Interviewer: The target is molybdenum cofactor biosynthesis protein B: MSDRPFIPVRFAVLTVSDSRTLADDRSGDTLAARIETAGHVLADRRIVGDDRTAIAETVKAWCGDDAIDVVVTTGGTGFTGRDVTPEAIEPLFDKRMDGFSAIFHRISFEKIGTSTVQSRATAGLVGKTFVFVLPGSPGACKDGWDGIIAQQFDYRHMPCNFVEIMPRLDEHLKRNA

The starting minibinder is: SNMTDAEMGEYFVQYVTAEEIQRRFGLDQNLDGLTAAEQIEFVVDYLDDDQVDELKAIAEERQ

A model of the two together, with the target as the first chain:
């Protein structure tokens, strides 16, 4: 009687890689399959290289697109000189989701031990768009999706989920003076 | 052609151990209770694309 309906959410997936195409993108395939299996919409999917400008421009464009609710990226989160995804995306955040990084690393630690500290998984809100930044492996994508994102973008998830608040993300911009 | 993670496990077990992969790429998973191919599948699932390419190059060298 008080059961909530499932509400499909519209996702965009970005793989950050210098070496992959859609034909061999294991991490992007992992995310795409999970989005579709959950009953959500894969609204767009792209691959860009490890280029700060290309990453930022792609994510900004999706955040300005009213057809996209959530962006999930995979790759470019390590500590090498080529790993620039957090640097490209975190400056865009209006609100940083520190809890995502904390819980992601707790989940990840159970799978890979202290190696989890070698990745900079992060998330935040850009206008009305949620953005999640995941490491570039299928296992890390599973950890982030199965452990956090699946529940938080399921309207039926209790006690709280992000679908509940999506209509309110810009409510402060709609107030009359 | 793209291999699934299970197919990678069956391929790579011929050339490397899961422990060697872990040592090379700085991973620290508990491998108890898994077959050799399952151990490799589990470890490879946490490699990024550059690391998988490096592993493929090692396997090709050892063929």
């Amino acid at each position: 009687m008080s059961d909530r309906p499932f509400i499909p959410v519209r996702f965009a997936v970005l793989t950050v890689s210098d070496s992959r195409t859609l034909a061999d993108d294991r991490s992007g395939d992992t995310l795409a399959a999970r989005i579709e299996t959950a009953g959500h919409v894969l609204a767009d999917r792209r691959i860009v290289g490890d280029d700060r400008t290309a990453i930022a421009e792609t994510v900004k464009a999706w955040c300005g697109d009213d057809a996209i609710d959530v962006v999930v990226t995979t790759g470019g989160t390590g500590f090498t000189g080529r790993d620039v995804t957090p640097e490209a995306i975190e400056p865009l955040f209006d609100k940083r989701m520190d809890g995502f990084s904390a819980i992601f690393h707790r989940i990840s630690f159970e799978k890979i031990g202290t190696s989890t500290v070698q990745s900079r998984a992060t998330a935040g809100l850009v206008g009305k768009t949620f953005v999640f930044v995941l490491p570039g492996s299928p296992g890390a994508c599973k950890d982030g999706w199965d452990g956090i994102i699946a529940q938080q973008f399921d309207y039926r998830h209790m006690p709280c989920n992000f679908v509940e608040i999506m209509p309110r993300l810009d409510e402060h911009l709609k107030r009359n003076a | 052609s793209n291999m699934t993670d299970a197919e990678m496990g069956e391929y790579f077990v011929q050339y490397v151990t899961a422990e060697e992969i872990q040592r090379r790429f700085g991973l620290d998973q508990n491998l108890d209770g898994l077959t050799a191919a399952e151990q490799i599948e589990f470890v490879v699932d946490y490699l990024d694309d550059d690391q998988v390419d490096e592993l493929k190059a090692i396997a090709e060298e050892r063929q």

Designer: All the structures and effects here come from computational prediction, and none from measurement.

Interviewer: With the starting design as the reference, would the binder replacement L47H be expected to raise or lower binding?

Designer: Lower it sharply, the prediction says. L47 lies in a binder loop, where its backbone hydrogen-bonds to the target's R26, and the mutant cannot be placed reliably on the target. Histidine has the same backbone atoms, so I infer that the leucine side chain helps hold the loop in shape.

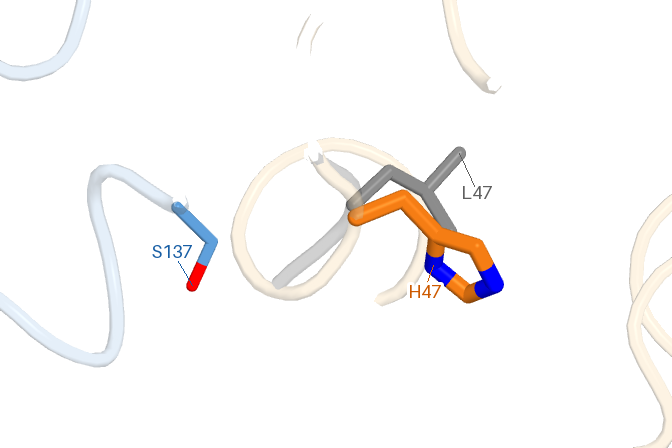
L47H near target S137, with the old side chain gray, the new one orange and the target's residues blue. Each close-up shows one of several predicted models, with close polar atoms joined by dashes; only those that persist from model to model count as bonds in the text.

Interviewer: If D28N, V44L, D45R and Y46L are made together, would binding suffer?

Designer: Yes, predicted binding suffers badly. In the reference's third helix, V44 hydrogen-bonds through its backbone to target R26, D45 forms a salt bridge with target K142, and Y46 rests against target K111, I112, G139 and D143. The binder's D28 only grazes the surface. The mutant has no dependable binding position. Arginine at 45 may repel K142, but the replacements cannot be judged separately.

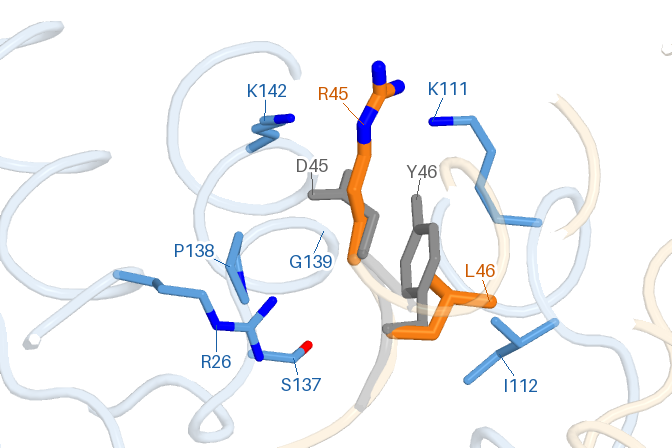
Y46L and D45R laid onto the reference's pose, near target residues including I112, G139 and K142.

Interviewer: Should I expect N2D, D5A, D45L and Y46W to boost binding?

Designer: No, expect a steep decline. In the reference, N2 touches target A23 and D24, D5 pairs with target R26, and D45 with target K142. The mutant removes those acids, along with the Y46 hydroxyl that can hydrogen-bond to target D143. Its placement is uncertain, plausibly because so much polar pairing goes at once.

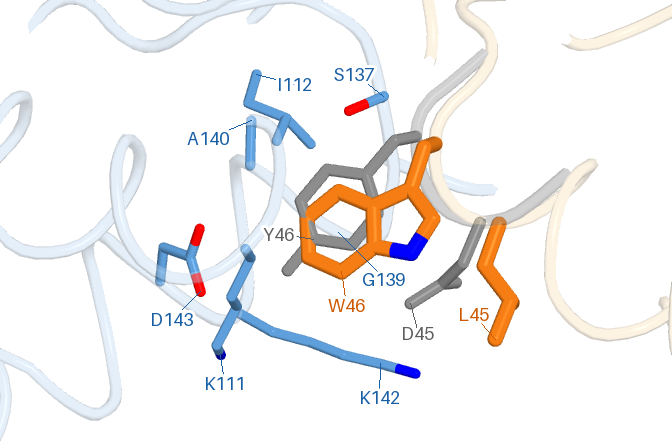
Y46W and D45L, with target residues including K111, I112, K142 and D143.

Interviewer: Does the mutant with F42Y, V44M, L47H and D50S retain less affinity than the reference?

Designer: Yes, far less is predicted, and no convincing complex emerges. Originally, binder F42 and D50 just brush target K111 and S19 respectively, while binder V44 and L47 offer their backbones to target R26. L47H is damaging alone and could be enough to explain this.

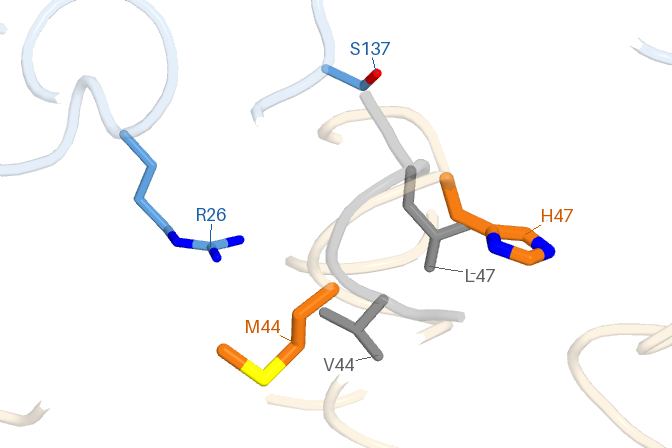
L47H and V44M beside target R26 and S137.

Interviewer: Does D49L favour binding or disfavour it?

Designer: It strongly disfavours it in the model. D49, in the binder's fourth helix, forms salt bridges with target R20 and R26. Leucine is similar in size but cannot balance their positive charge, which probably explains why the mutant finds no clear seat on the target.

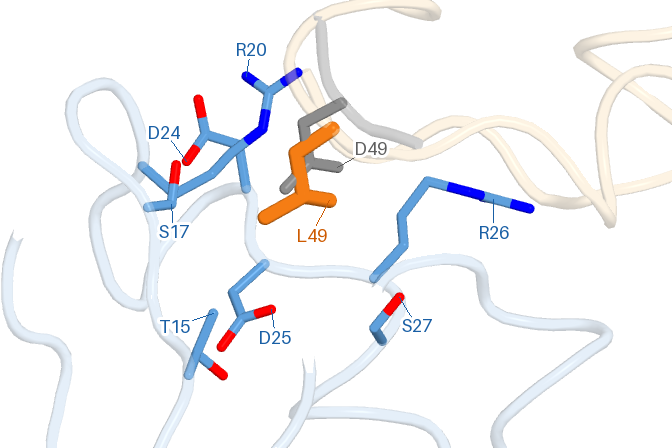
D49L among target residues including S17, R20, D25 and R26.

Interviewer: Would Q29V be expected to raise or lower binding?

Designer: Neither; predicted binding is about unchanged, so the reference stays. Q29 sits in a binder loop against target I112, and valine keeps that contact. The glutamine's amide appears dispensable there.

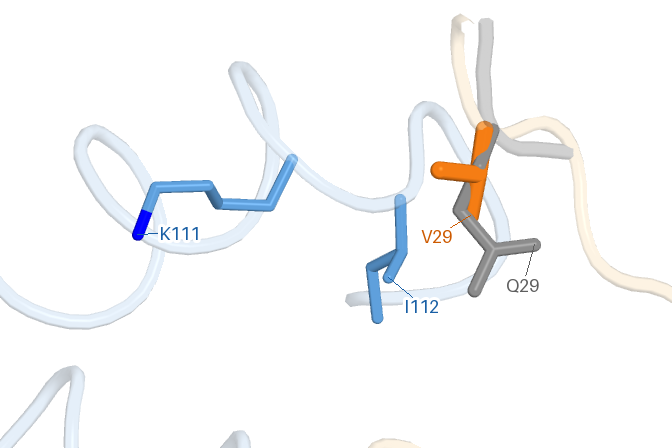
Q29V next to target K111 and I112.

Interviewer: If D53E is made, would binding suffer?

Designer: Yes, it is predicted to suffer. D53, in the binder's fourth helix, forms a salt bridge with target R20, and so does glutamate. The contacts don't explain the decline, though the longer, more flexible side chain may cost more to hold in place.

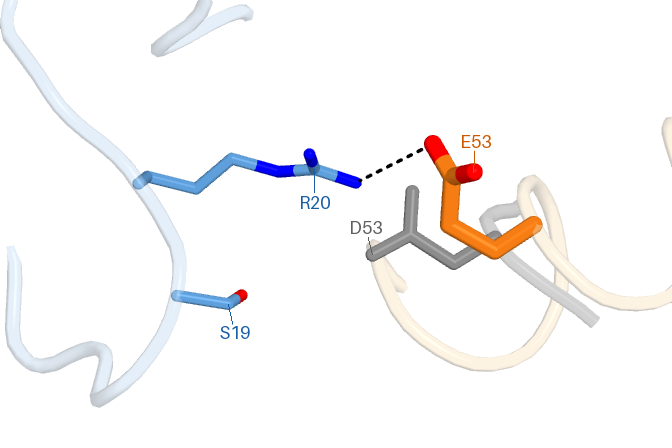
D53E beside target S19 and R20.

Interviewer: Should I expect Q29M to boost binding?

Designer: Yes, a boost is predicted, and this mutant becomes the reference. Methionine leans on target I112, as glutamine and valine do. It combines glutamine's reach with valine's nonpolar character, which may suit an isoleucine better than either alone. Elsewhere, binder D50 gains a hydrogen bond to target S19, while binder D49 loses its salt bridge and backbone hydrogen bond to target R20.

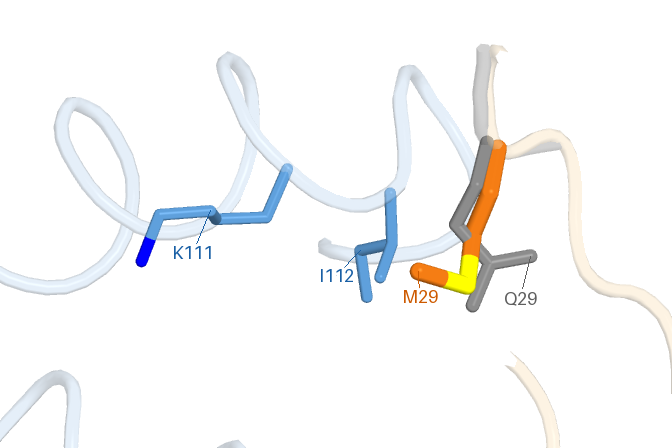
Q29M next to target K111 and I112.

Interviewer: Does a mutant adding V13K, D28N, V44I and A57E retain less affinity than this reference?

Designer: Yes, its predicted affinity is lower. Binder positions 13 and 57 make no lasting target contact before or after, 28 stays at the fringe, and I44 keeps the backbone bond to target R26. Binder D49 recovers its links to target R20, but binder D5 and D50 lose theirs to target R26 and S19. That trade may be unfavourable, though no single replacement can be blamed.

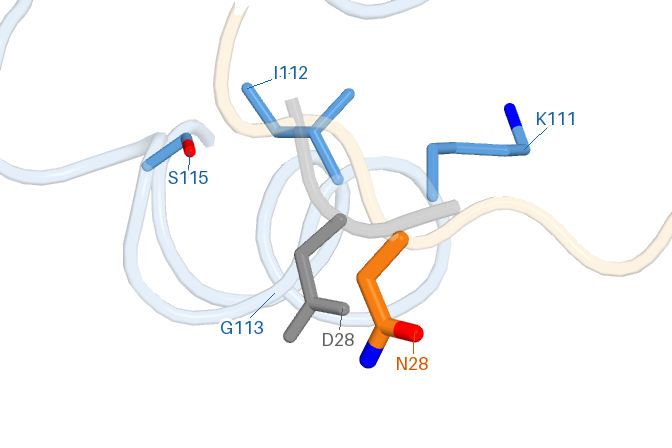
D28N with target K111, I112, G113 and S115.

Interviewer: Do Y46H, D48T, D50Y and V52Q together favour binding or disfavour it?

Designer: They heavily disfavour predicted binding, leaving the binder's position unresolved. In the reference, Y46 hydrogen-bonds to target D143 and D50 to target S19, whereas D48 and V52 only skim the target. Shrinking the ring at 46 and removing acids from a face that meets arginines could both contribute.

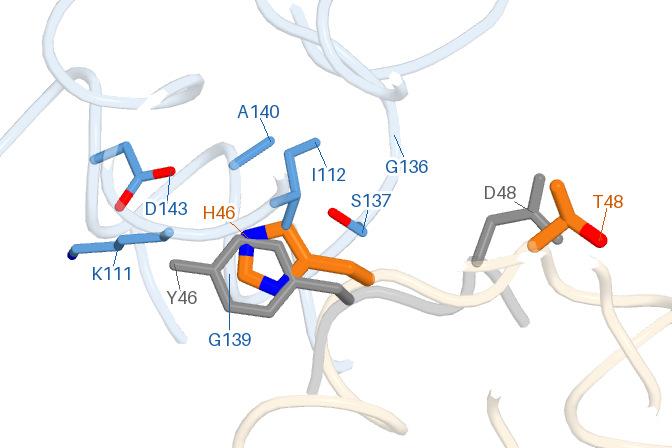
Y46H and D48T, with target residues including I112, S137, G139 and D143.

Interviewer: Would N2P, N30K, V43A and V52I be expected to raise or lower binding?

Designer: Raise it, according to the model, and all four enter the reference. In the binder's fourth helix, V52 scarcely reaches target R26, but the larger isoleucine settles against it. Binder P2 gives up asparagine's contact with target D24 and just brushes A23, while binder positions 30 and 43 have no stable target contact either way.

The binder's acids also shift: D5 switches from target R26 to K142, and D49 loses its bridge to R26 but gains hydrogen bonds to target S17 and R20. The added packing at 52 is a plausible cause of the gain, but it is not isolated.

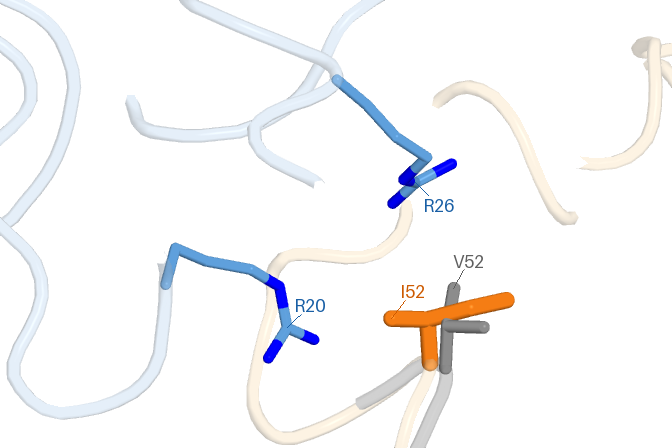
V52I beside target R20 and R26.

Interviewer: If I40V is made, would binding suffer?

Designer: No, predicted binding actually improves, and V40 joins the reference. Neither residue at this position in the binder's third helix steadily touches the target, so the contacts give no explanation. Trimming a carbon might adjust how the binder's helices fit together.

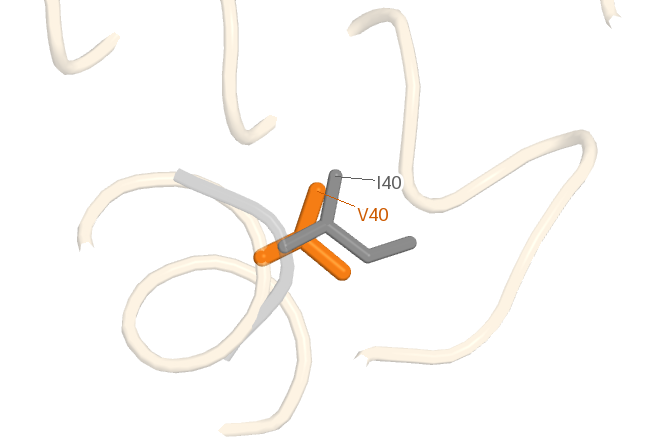
I40V, with no target residue close enough to be drawn.

Interviewer: Should I expect D28F, M29F, F42L and Y46H to boost binding?

Designer: No, expect a large decline. Binder F28 lies against target I112 and G113 but lacks the backbone hydrogen bond that D28 now makes to I112. Binder F29 still meets I112, position 42 stays off the target, and binder K30 gains a salt bridge with target E110. Binder H46 keeps target I112 and G139 but loses K111 and D143. The new contacts apparently cannot make up for what the combination removes.

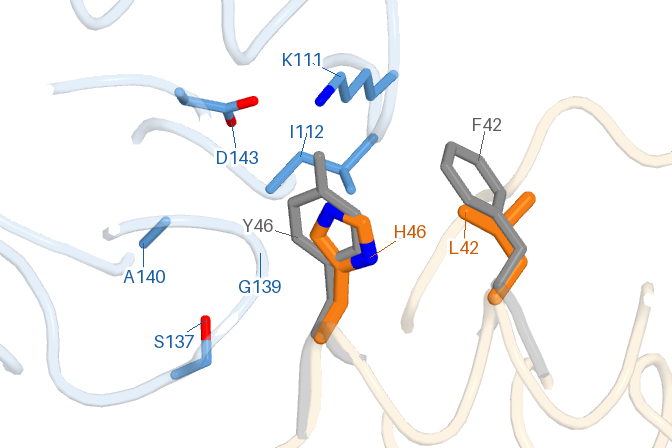
Y46H and F42L, with target residues including K111, I112, G139 and D143.

Interviewer: Does the Y46Q mutant retain less affinity than the reference?

Designer: Yes, it is computed to retain less. Tyrosine spans target K111, I112, G139 and D143, while glutamine keeps only I112. Glutamine can form hydrogen bonds, but it seems to lack the reach to bond with D143 and the broad ring to cover this patch.

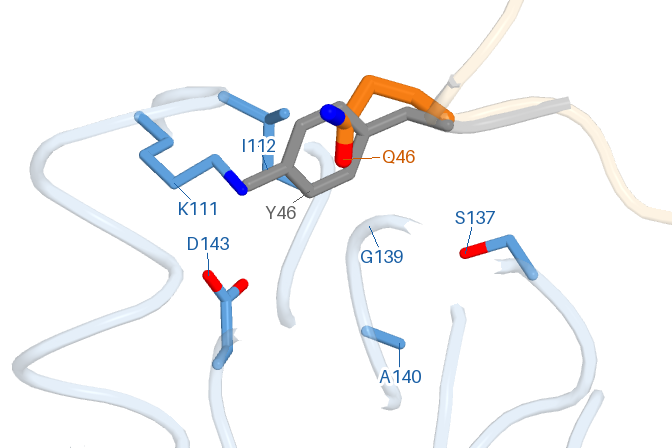
Y46Q facing target residues including K111, I112, G139 and D143.

Interviewer: Does Y46N favour binding or disfavour it?

Designer: It disfavours it in the prediction. Asparagine likewise keeps only target I112, and binder D49 also loses its hydrogen bond to target S17. Together, the two amide mutants suggest that a polar group is no substitute for tyrosine's size and shape.

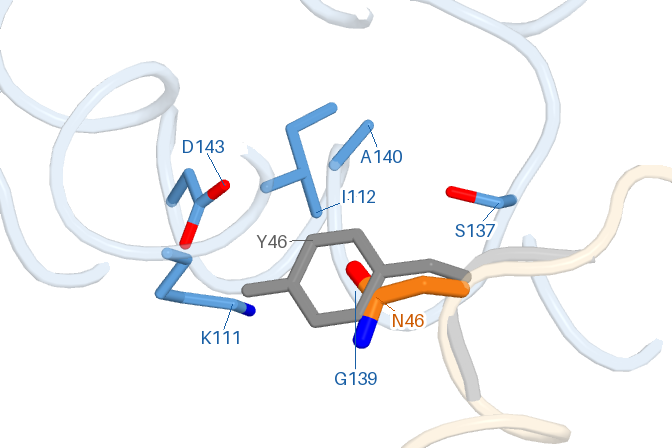
Y46N facing target residues including K111, I112, G139 and D143.

Interviewer: Would V44M, D45V, D49K and D53I be expected to raise or lower binding?

Designer: Lower it greatly, with no trustworthy arrangement predicted. The reference's V44 now only grazes target R26, but its D45 pairs with target K142, and its D49 and D53 with target R20. The mutant removes those acids and puts a lysine where it would face an arginine. Lost charge complementarity is a likely reason, though each replacement's share is unknown.

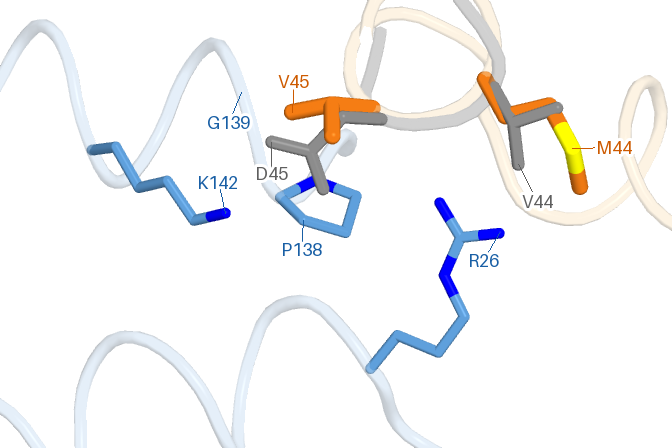
D45V and V44M laid onto the reference's pose, with target R26, P138, G139 and K142.

Interviewer: If E7D, F42D, D45Y and D49E are made, would binding suffer?

Designer: Yes, severely in the model, which cannot settle on a bound position. Binder E7 and F42 have no persistent target contact, although a charge in place of phenylalanine could unsettle the third helix. D45Y removes the partner of target K142, and D49E lengthens an acid fitted against target S17 and R20. Any of these could contribute.

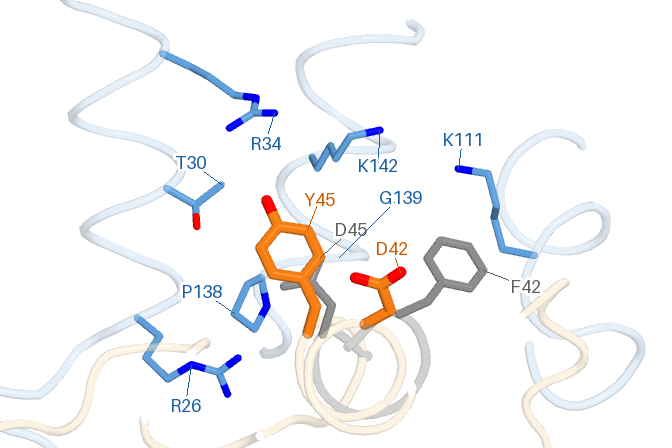
D45Y and F42D, with target residues including K111, P138, G139 and K142.

Interviewer: Which design comes out best overall?

Designer: The one carrying N2P, Q29M, N30K, I40V, V43A and V52I. It is predicted to bind far better than the start, with a confidently modelled interface. Its sequence is: SPMTDAEMGEYFVQYVTAEEIQRRFGLDMKLDGLTAAEQVEFAVDYLDDDQIDELKAIAEERQ

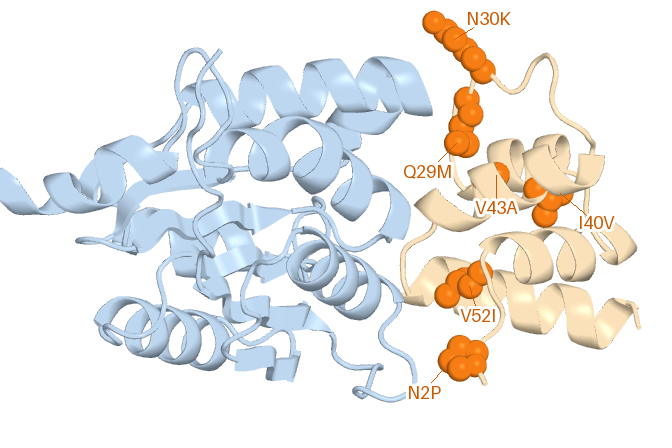
The whole final complex, with the target pale blue, the binder pale orange and side chains that differ from the start as orange spheres.

Interviewer: What does this target want from a binder?

Designer: The predictions favour acids facing its basic residues: binder D5 and D45 at target K142, D49 and D53 at target R20, and D50 at target R82. Single replacements support aspartate most directly at 49 and 53, and at 53 even glutamate does worse. They also favour tyrosine at binder position 46, with its ring against target K111, I112 and G139 and a hydrogen bond to D143.

Around these, the preferred binder has methionine at 29 against target I112, backbone hydrogen bonds from G26, D28 and D45 to target S115, I112 and G139 respectively, and valine at 40, away from the interface. Isoleucine at 52 covers target R26, though its benefit appears only within a group.

The predictions argue against small amides at binder position 46, histidine in place of L47, and nonpolar or positive side chains in place of the central aspartates.